The target was the addiction module toxin RelE: MIEYSDNFLKEAKKLSKKYKLLKTDLKQAVNEILDNQDLGVYLGCDLYKKRVKNSSIPTGKSGGFRIIIYKQVEEKIILISIYSKNDKESLTDEELSELVNLHFNK

The starting binder was a nanobody: EVQLVESGGGVVQPGRSLRLSCAASGFTFRYSTMHWVRQAPGKGLEWIGNIDQNSDSYYNPSLKSLVTISRDDSTNTLYLQMNSLRAEDTAIYYCARSGGFIPPFGPDFDSLVSWGKGTLVTVSS

Modelled complex:
């Protein structure tokens, strides 16, 4: 079961105005996650960073999406943040902690 | 188990307003995108609109000026406000829930994984 944080949906909606194929890219990414084949790189503290192709830009261009995933063992999977590498290189540990806390404290 | 129960239907005169409710249980309503769909007699399904967990709504353009979708997360209740009702608004009105793995961007009947049994609205003089 995948859950989406409030922040993730706000970011995805904003990106979808710029990148018209975002829904397709997210659908593929979610399928990859559900098969338990690819959560991406472990960041510590139950967080993962998954690289996602941006089909709205030319092939071979740097600038795909990154999805931050929170998953405890045998728990639901929570998508915490999505961003384009064109807009952001990475999130700090403080930013990651804040996003997780916002989801669980709401 | 997931339950969606619509209410507030009935016979109403043209030009009047009506508010439908959908009581939800058996899932985390707070993090779900919820939809309204209707089916007029002898017609196919017509998507009315949705509302996501941040209370952002998207509407069928042909109905946009006539309907408002809202939610109350404290009571797990979805609402449909309909104004200036016409005979052509006679239909069974359903609430429905999107699947958790598909983001709720616009209409997608295939992503609707839970449906209520519907409430009949009859607009008649």

All structures and binding effects described here were computed, and none was measured.

The first step replaced N with I at position 54, in the binder's CDR2 (both chains are numbered sequentially). The asparagine had hydrogen-bonded to the backbone of target D6 and rested against D6 and K10. The replacement was predicted to weaken binding. No reliable pose emerged, suggesting that this particular baseline depended on the hydrogen bond.

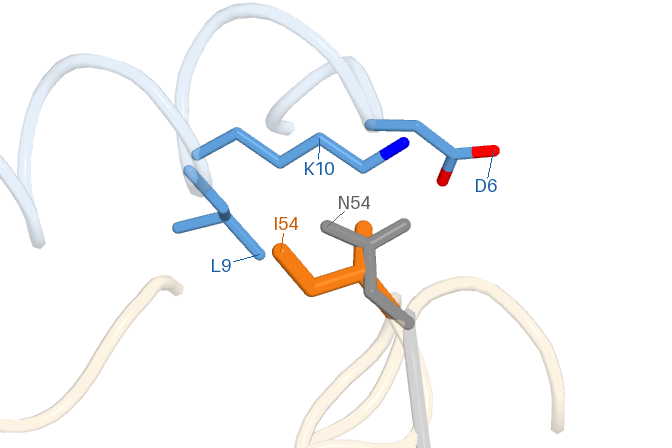
N to I at position 54, with the old side chain gray, the new one orange, and target D6, L9 and K10 blue. Each close-up shows one of several predicted models, with close polar atoms joined by dashes; the text counts only contacts that most of the models share.

The second step was Q to M at position 53, where glutamine hydrogen-bonded to target D6 and the Y4 backbone and lay against L9. This was expected to hurt. The variant could not be placed confidently, perhaps because methionine lacks the amide that made those bonds.

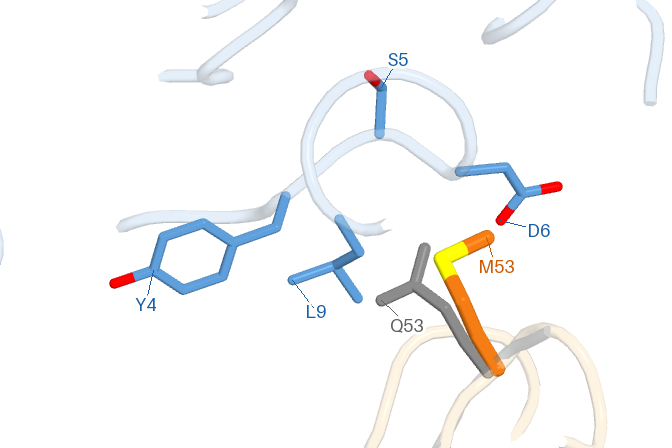
Q to M at position 53, with target Y4, D6 and L9.

In CDR3, D to E at position 108 lengthened a side chain that only grazed target K23. The variant was inferior by the score. Its pose was uncertain, and so slight a contact did not explain the loss.

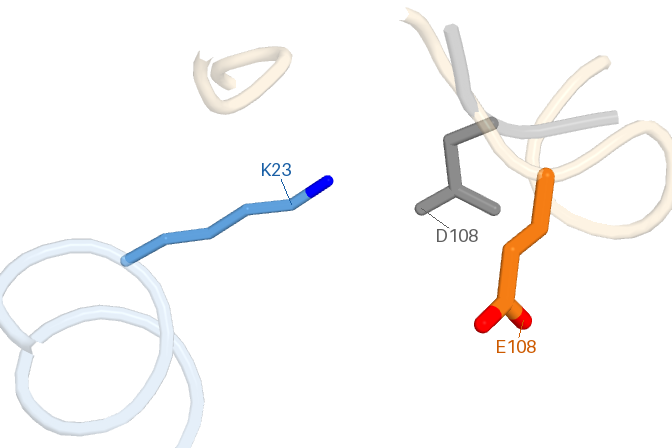
D to E at position 108, with target K23.

Next, F to E at position 105 exchanged a ring lying against target K23 and L26 for a carboxylate. Predicted binding weakened. No dependable complex was obtained; while this position faced leucine, a charge was probably a poor substitute for nonpolar packing.

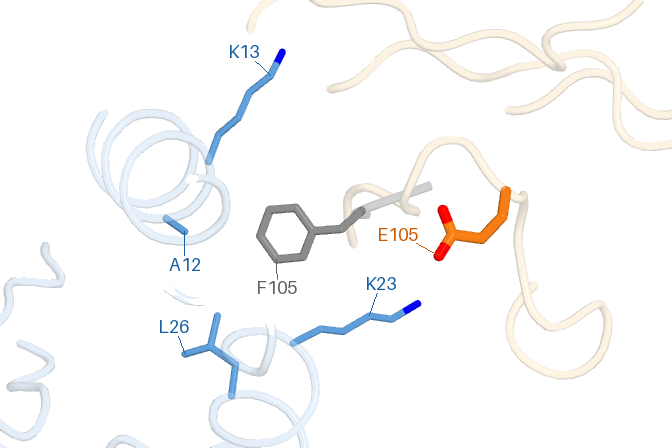
F to E at position 105, with target K23 and L26.

The fifth step, P to Y at position 103, altered a CDR3 residue with no consistent target contact. It was predicted to be tolerated, scoring about the same, and was not retained. The tyrosine reached target L9, apparently without net benefit.

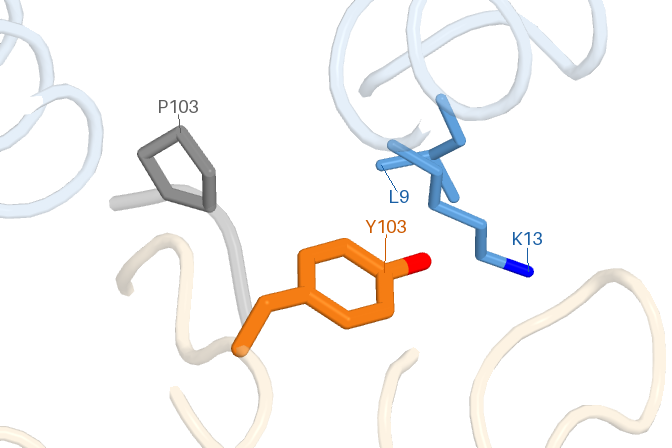
P to Y at position 103, with target L9 and K13.

D to N at position 108 neutralized the aspartate that brushed target K23. This was predicted to be damaging. The binding mode was unresolved, but since glutamate had also fared poorly, both charge and length may have mattered.

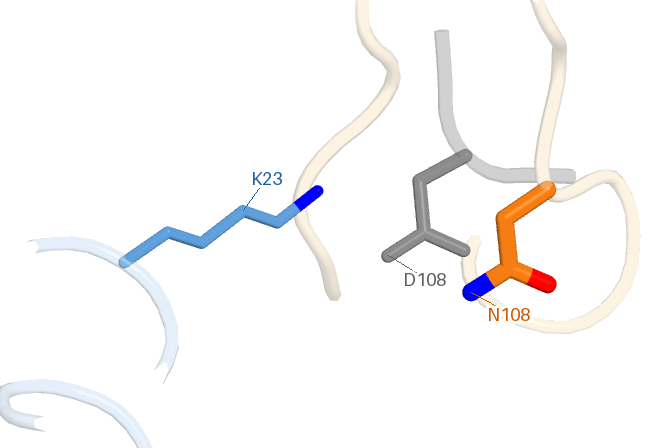
D to N at position 108, with target K23.

Q to N at position 53 shortened the side chain contacting target Y4, D6 and L9. By the score, it was inferior to the baseline. No clear pose resulted; the shorter amide plausibly could not reach the same hydrogen-bonding partners.

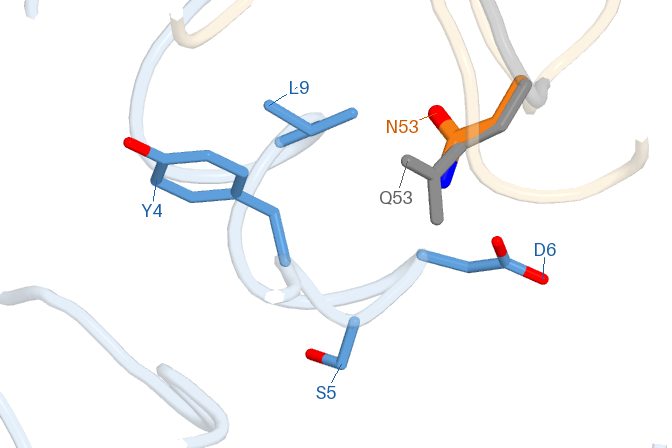
Q to N at position 53, with target Y4, D6 and L9.

In CDR1, Y to L at position 31 replaced a residue that leaned on target E3 and H103 and hydrogen-bonded to the H103 backbone. Binding was expected to suffer. The variant had no trustworthy placement, possibly because leucine offers neither the broad ring nor the hydroxyl.

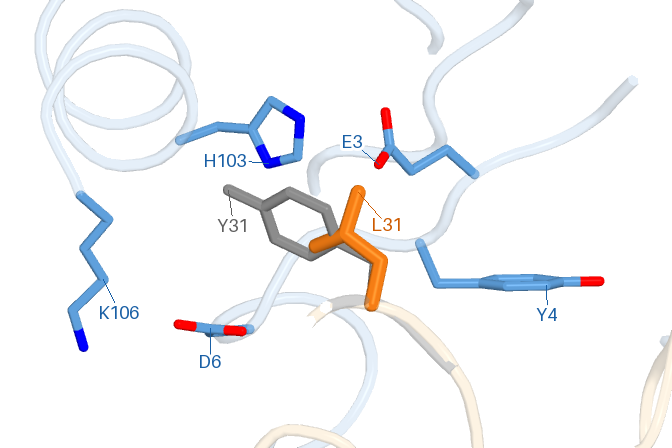
Y to L at position 31, with target E3 and H103.

Still on the starting design, S to D at position 111 added charge at a CDR3 site lacking a regular target partner. It was predicted to strengthen binding and became the baseline. The aspartate formed salt bridges with target K23 and K27, one helical turn apart, which probably anchored the loop. Binder F101 also traded target V30 for A12, K13 and S16, while binder Y31 lost its hydrogen bond to H103.

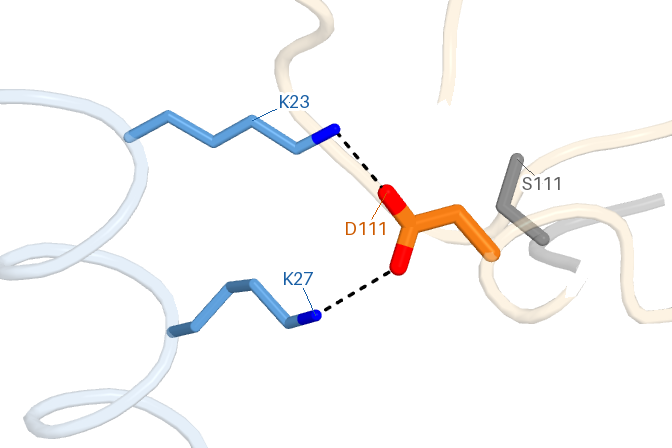
S to D at position 111, with target K23 and K27.

Q to F at position 53 put an aromatic ring in place of the amide bonded to target Y4 and D6. The predicted damage was large. No reliable pose was found, as with methionine and asparagine, suggesting that the site needed glutamine's polarity and reach together.

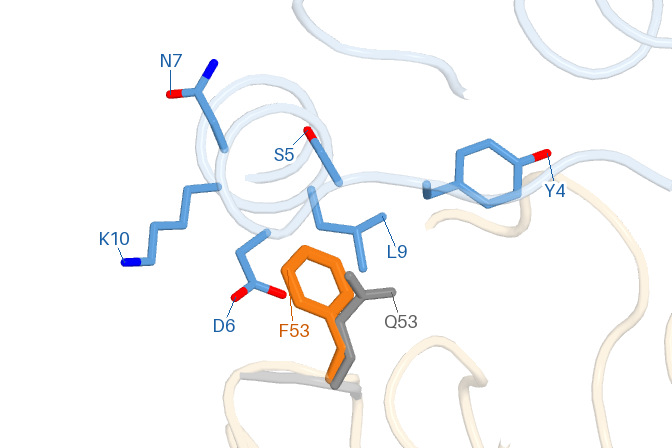
Q to F at position 53, with target Y4, D6 and L9.

D to W at position 111 replaced the partner of target K23 and K27. This variant was far inferior by the score. Its placement was doubtful, and the likely cause was a bulky, neutral side chain unable to form either salt bridge.

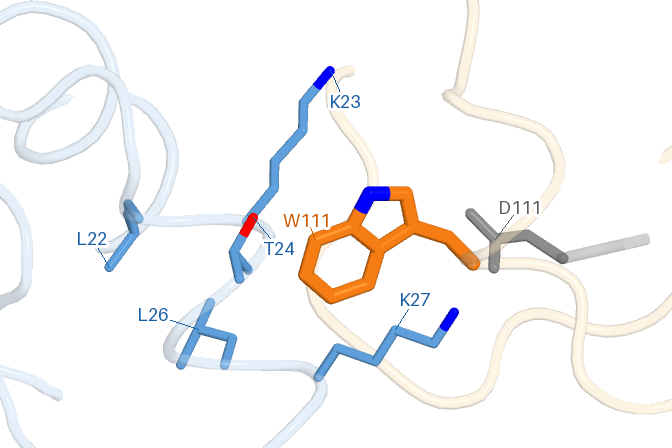
D to W at position 111, with target K23 and K27.

N to I at position 54 was then applied to the baseline carrying D111, where asparagine still bonded to the target's D6 backbone and touched D6 and K10. Here it was expected to help, and it was carried forward. Isoleucine packed against target D6, L9 and K10, and binder D52 gained contact with L9. With CDR3 anchored, nonpolar packing on this helix may have outweighed a hydrogen bond that the starting design could not spare.

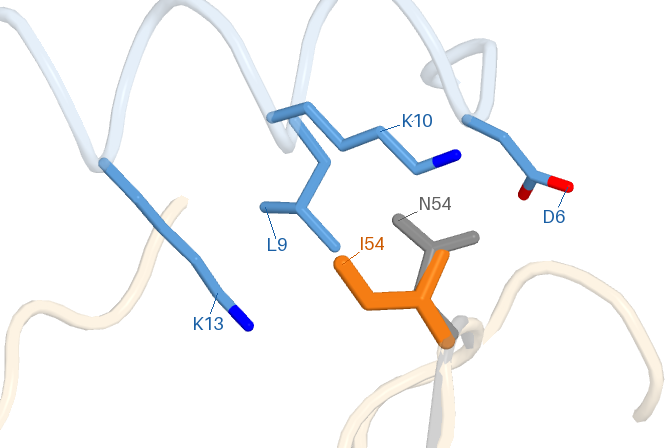
N to I at position 54, with target D6, L9 and K10.

R to H at position 30 changed a CDR1 residue that formed a salt bridge with target D6 and sat near the similarly charged K106. Much weaker binding was predicted. Histidine kept only a hydrogen bond to D6, implying that the salt bridge was worth more than any relief from repulsion.

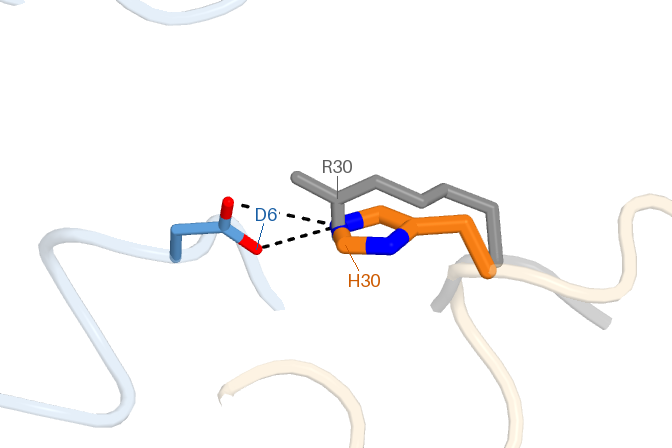
R to H at position 30, with target D6.

D to S at position 108 removed a carboxylate now at the fringe of target K23 and K27. It was expected to hurt considerably. Serine made no lasting contact, and the binder shifted: its D52 left target L9 and K13 for a salt bridge with K23, its I54 met K23, and its Y31 exchanged H103 for Y4. The aspartate may therefore have helped orient the binder electrostatically.

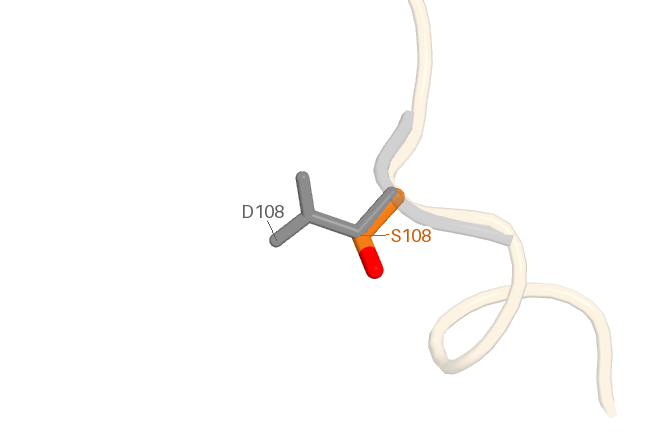
D to S at position 108, with no target residue near enough to be drawn.

D to N at position 108 was repeated on this baseline, replacing the same light contacts with target K23 and K27. It was predicted to be highly damaging. The pose could not be settled, which again pointed to a need for charge, since asparagine nearly matches aspartate in shape.

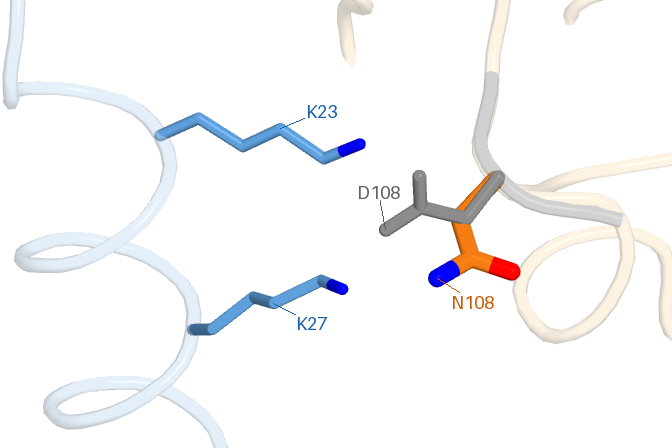
D to N at position 108, with target K23 and K27.

In CDR2, D to A at position 56 trimmed a side chain salt-bridged to target K13. The replacement was predicted to weaken binding. Alanine scarcely reached the lysine, and the missing charge pair probably accounted for the decline.

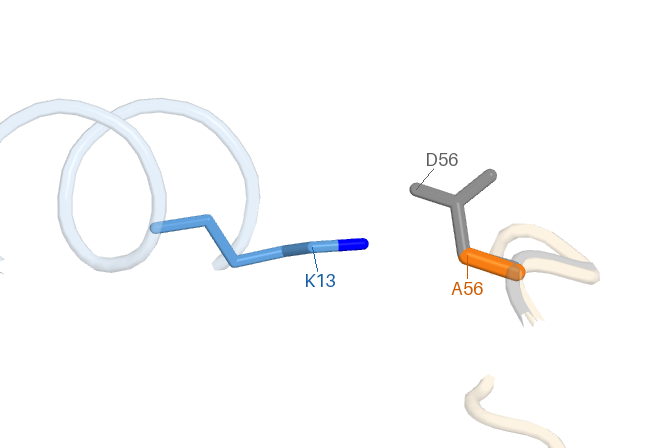
D to A at position 56, with target K13.

F to E at position 105 was next made on the baseline carrying I54 and D111, where the ring had no persistent target contact. It was predicted to be strongly advantageous and was retained. Glutamate formed a salt bridge with target K20, while binder Y58 gained a hydrogen bond to target K13 and the binder's F101 backbone gained one to Y4. Unlike in the fourth step, there was apparently no packing to sacrifice for the new charge pair.

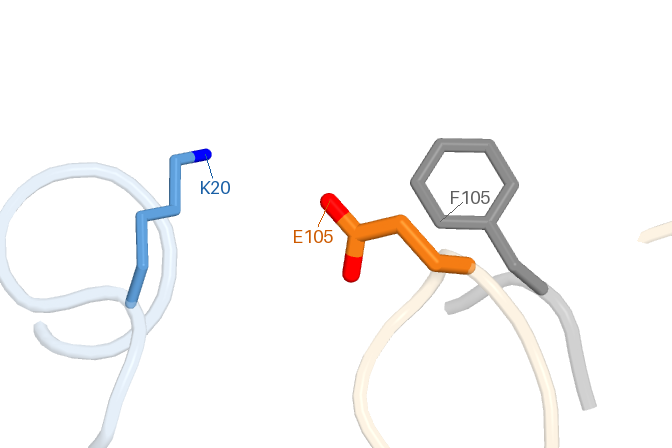
F to E at position 105, with target K20.

I to L at position 54 moved the branch point of the side chain resting on target D6, L9 and K10. The score judged it markedly inferior. Leucine instead lay against L9, A12 and K13, with a backbone hydrogen bond to K13. Its contacts had slid along the helix, suggesting that shape mattered beyond hydrophobicity.

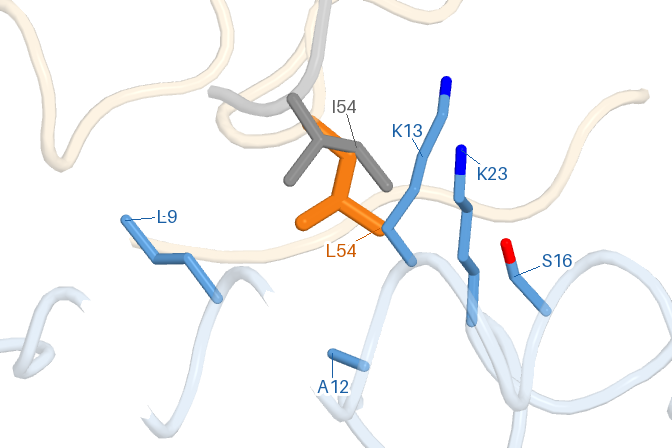
I to L at position 54, with target L9, A12 and K13.

F to E at position 101 replaced a CDR3 residue nestled among target Y4, L9, A12, K13, S16, K23 and L26, its backbone bonded to Y4. Binding was predicted to weaken greatly. No credible pose remained, probably because a carboxylate could not fill this largely nonpolar site and would be costly to bury.

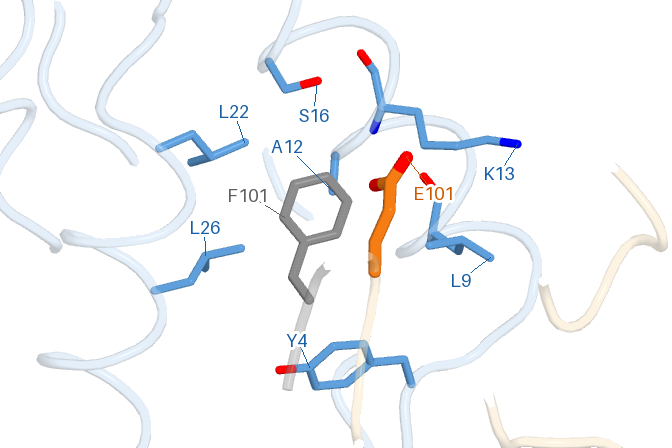
F to E at position 101, with target Y4, L9, A12 and L26.

The best design, far superior to the start by the score and with a confidently predicted interface, combined N to I at position 54, F to E at position 105 and S to D at position 111: EVQLVESGGGVVQPGRSLRLSCAASGFTFRYSTMHWVRQAPGKGLEWIGNIDQISDSYYNPSLKSLVTISRDDSTNTLYLQMNSLRAEDTAIYYCARSGGFIPPEGPDFDDLVSWGKGTLVTVSS

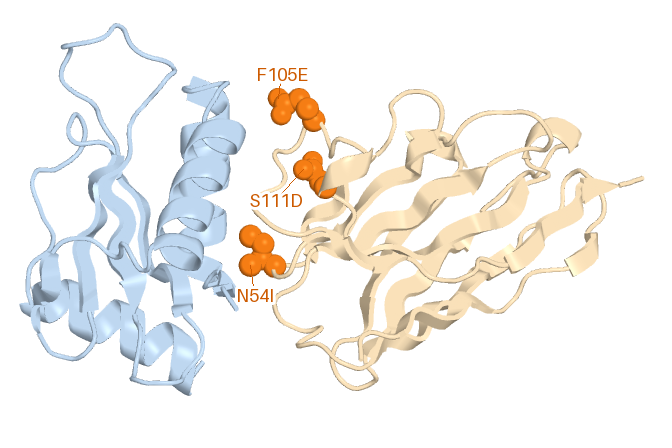
The final complex, with the target pale blue, the binder pale orange and side chains differing from the start as orange spheres.

Overall, the predictions favored a packed center bordered by acidic residues facing the target's lysines. The center called for an aromatic F101 between the helices bearing target L9 and L26, isoleucine at position 54, and glutamine at position 53 to hydrogen-bond with target Y4 and D6. Around it, binder D52 and D56 paired with target K13, E105 with K20, D108 with K23 (a full salt bridge in the final design), and D111 with K23 and K27. In CDR1, they favored a positive R30 opposite target D6 and an aromatic Y31 against target E3 and H103.

The predictions argued against removing the charge at positions 30, 56, 108 or 111, or introducing one at position 101. Even conservative changes of length or branching were disfavored at positions 53, 54 and 108. Binder I54 and E105 were favored only in designs already carrying D111, so their predicted value depended on the rest of the interface.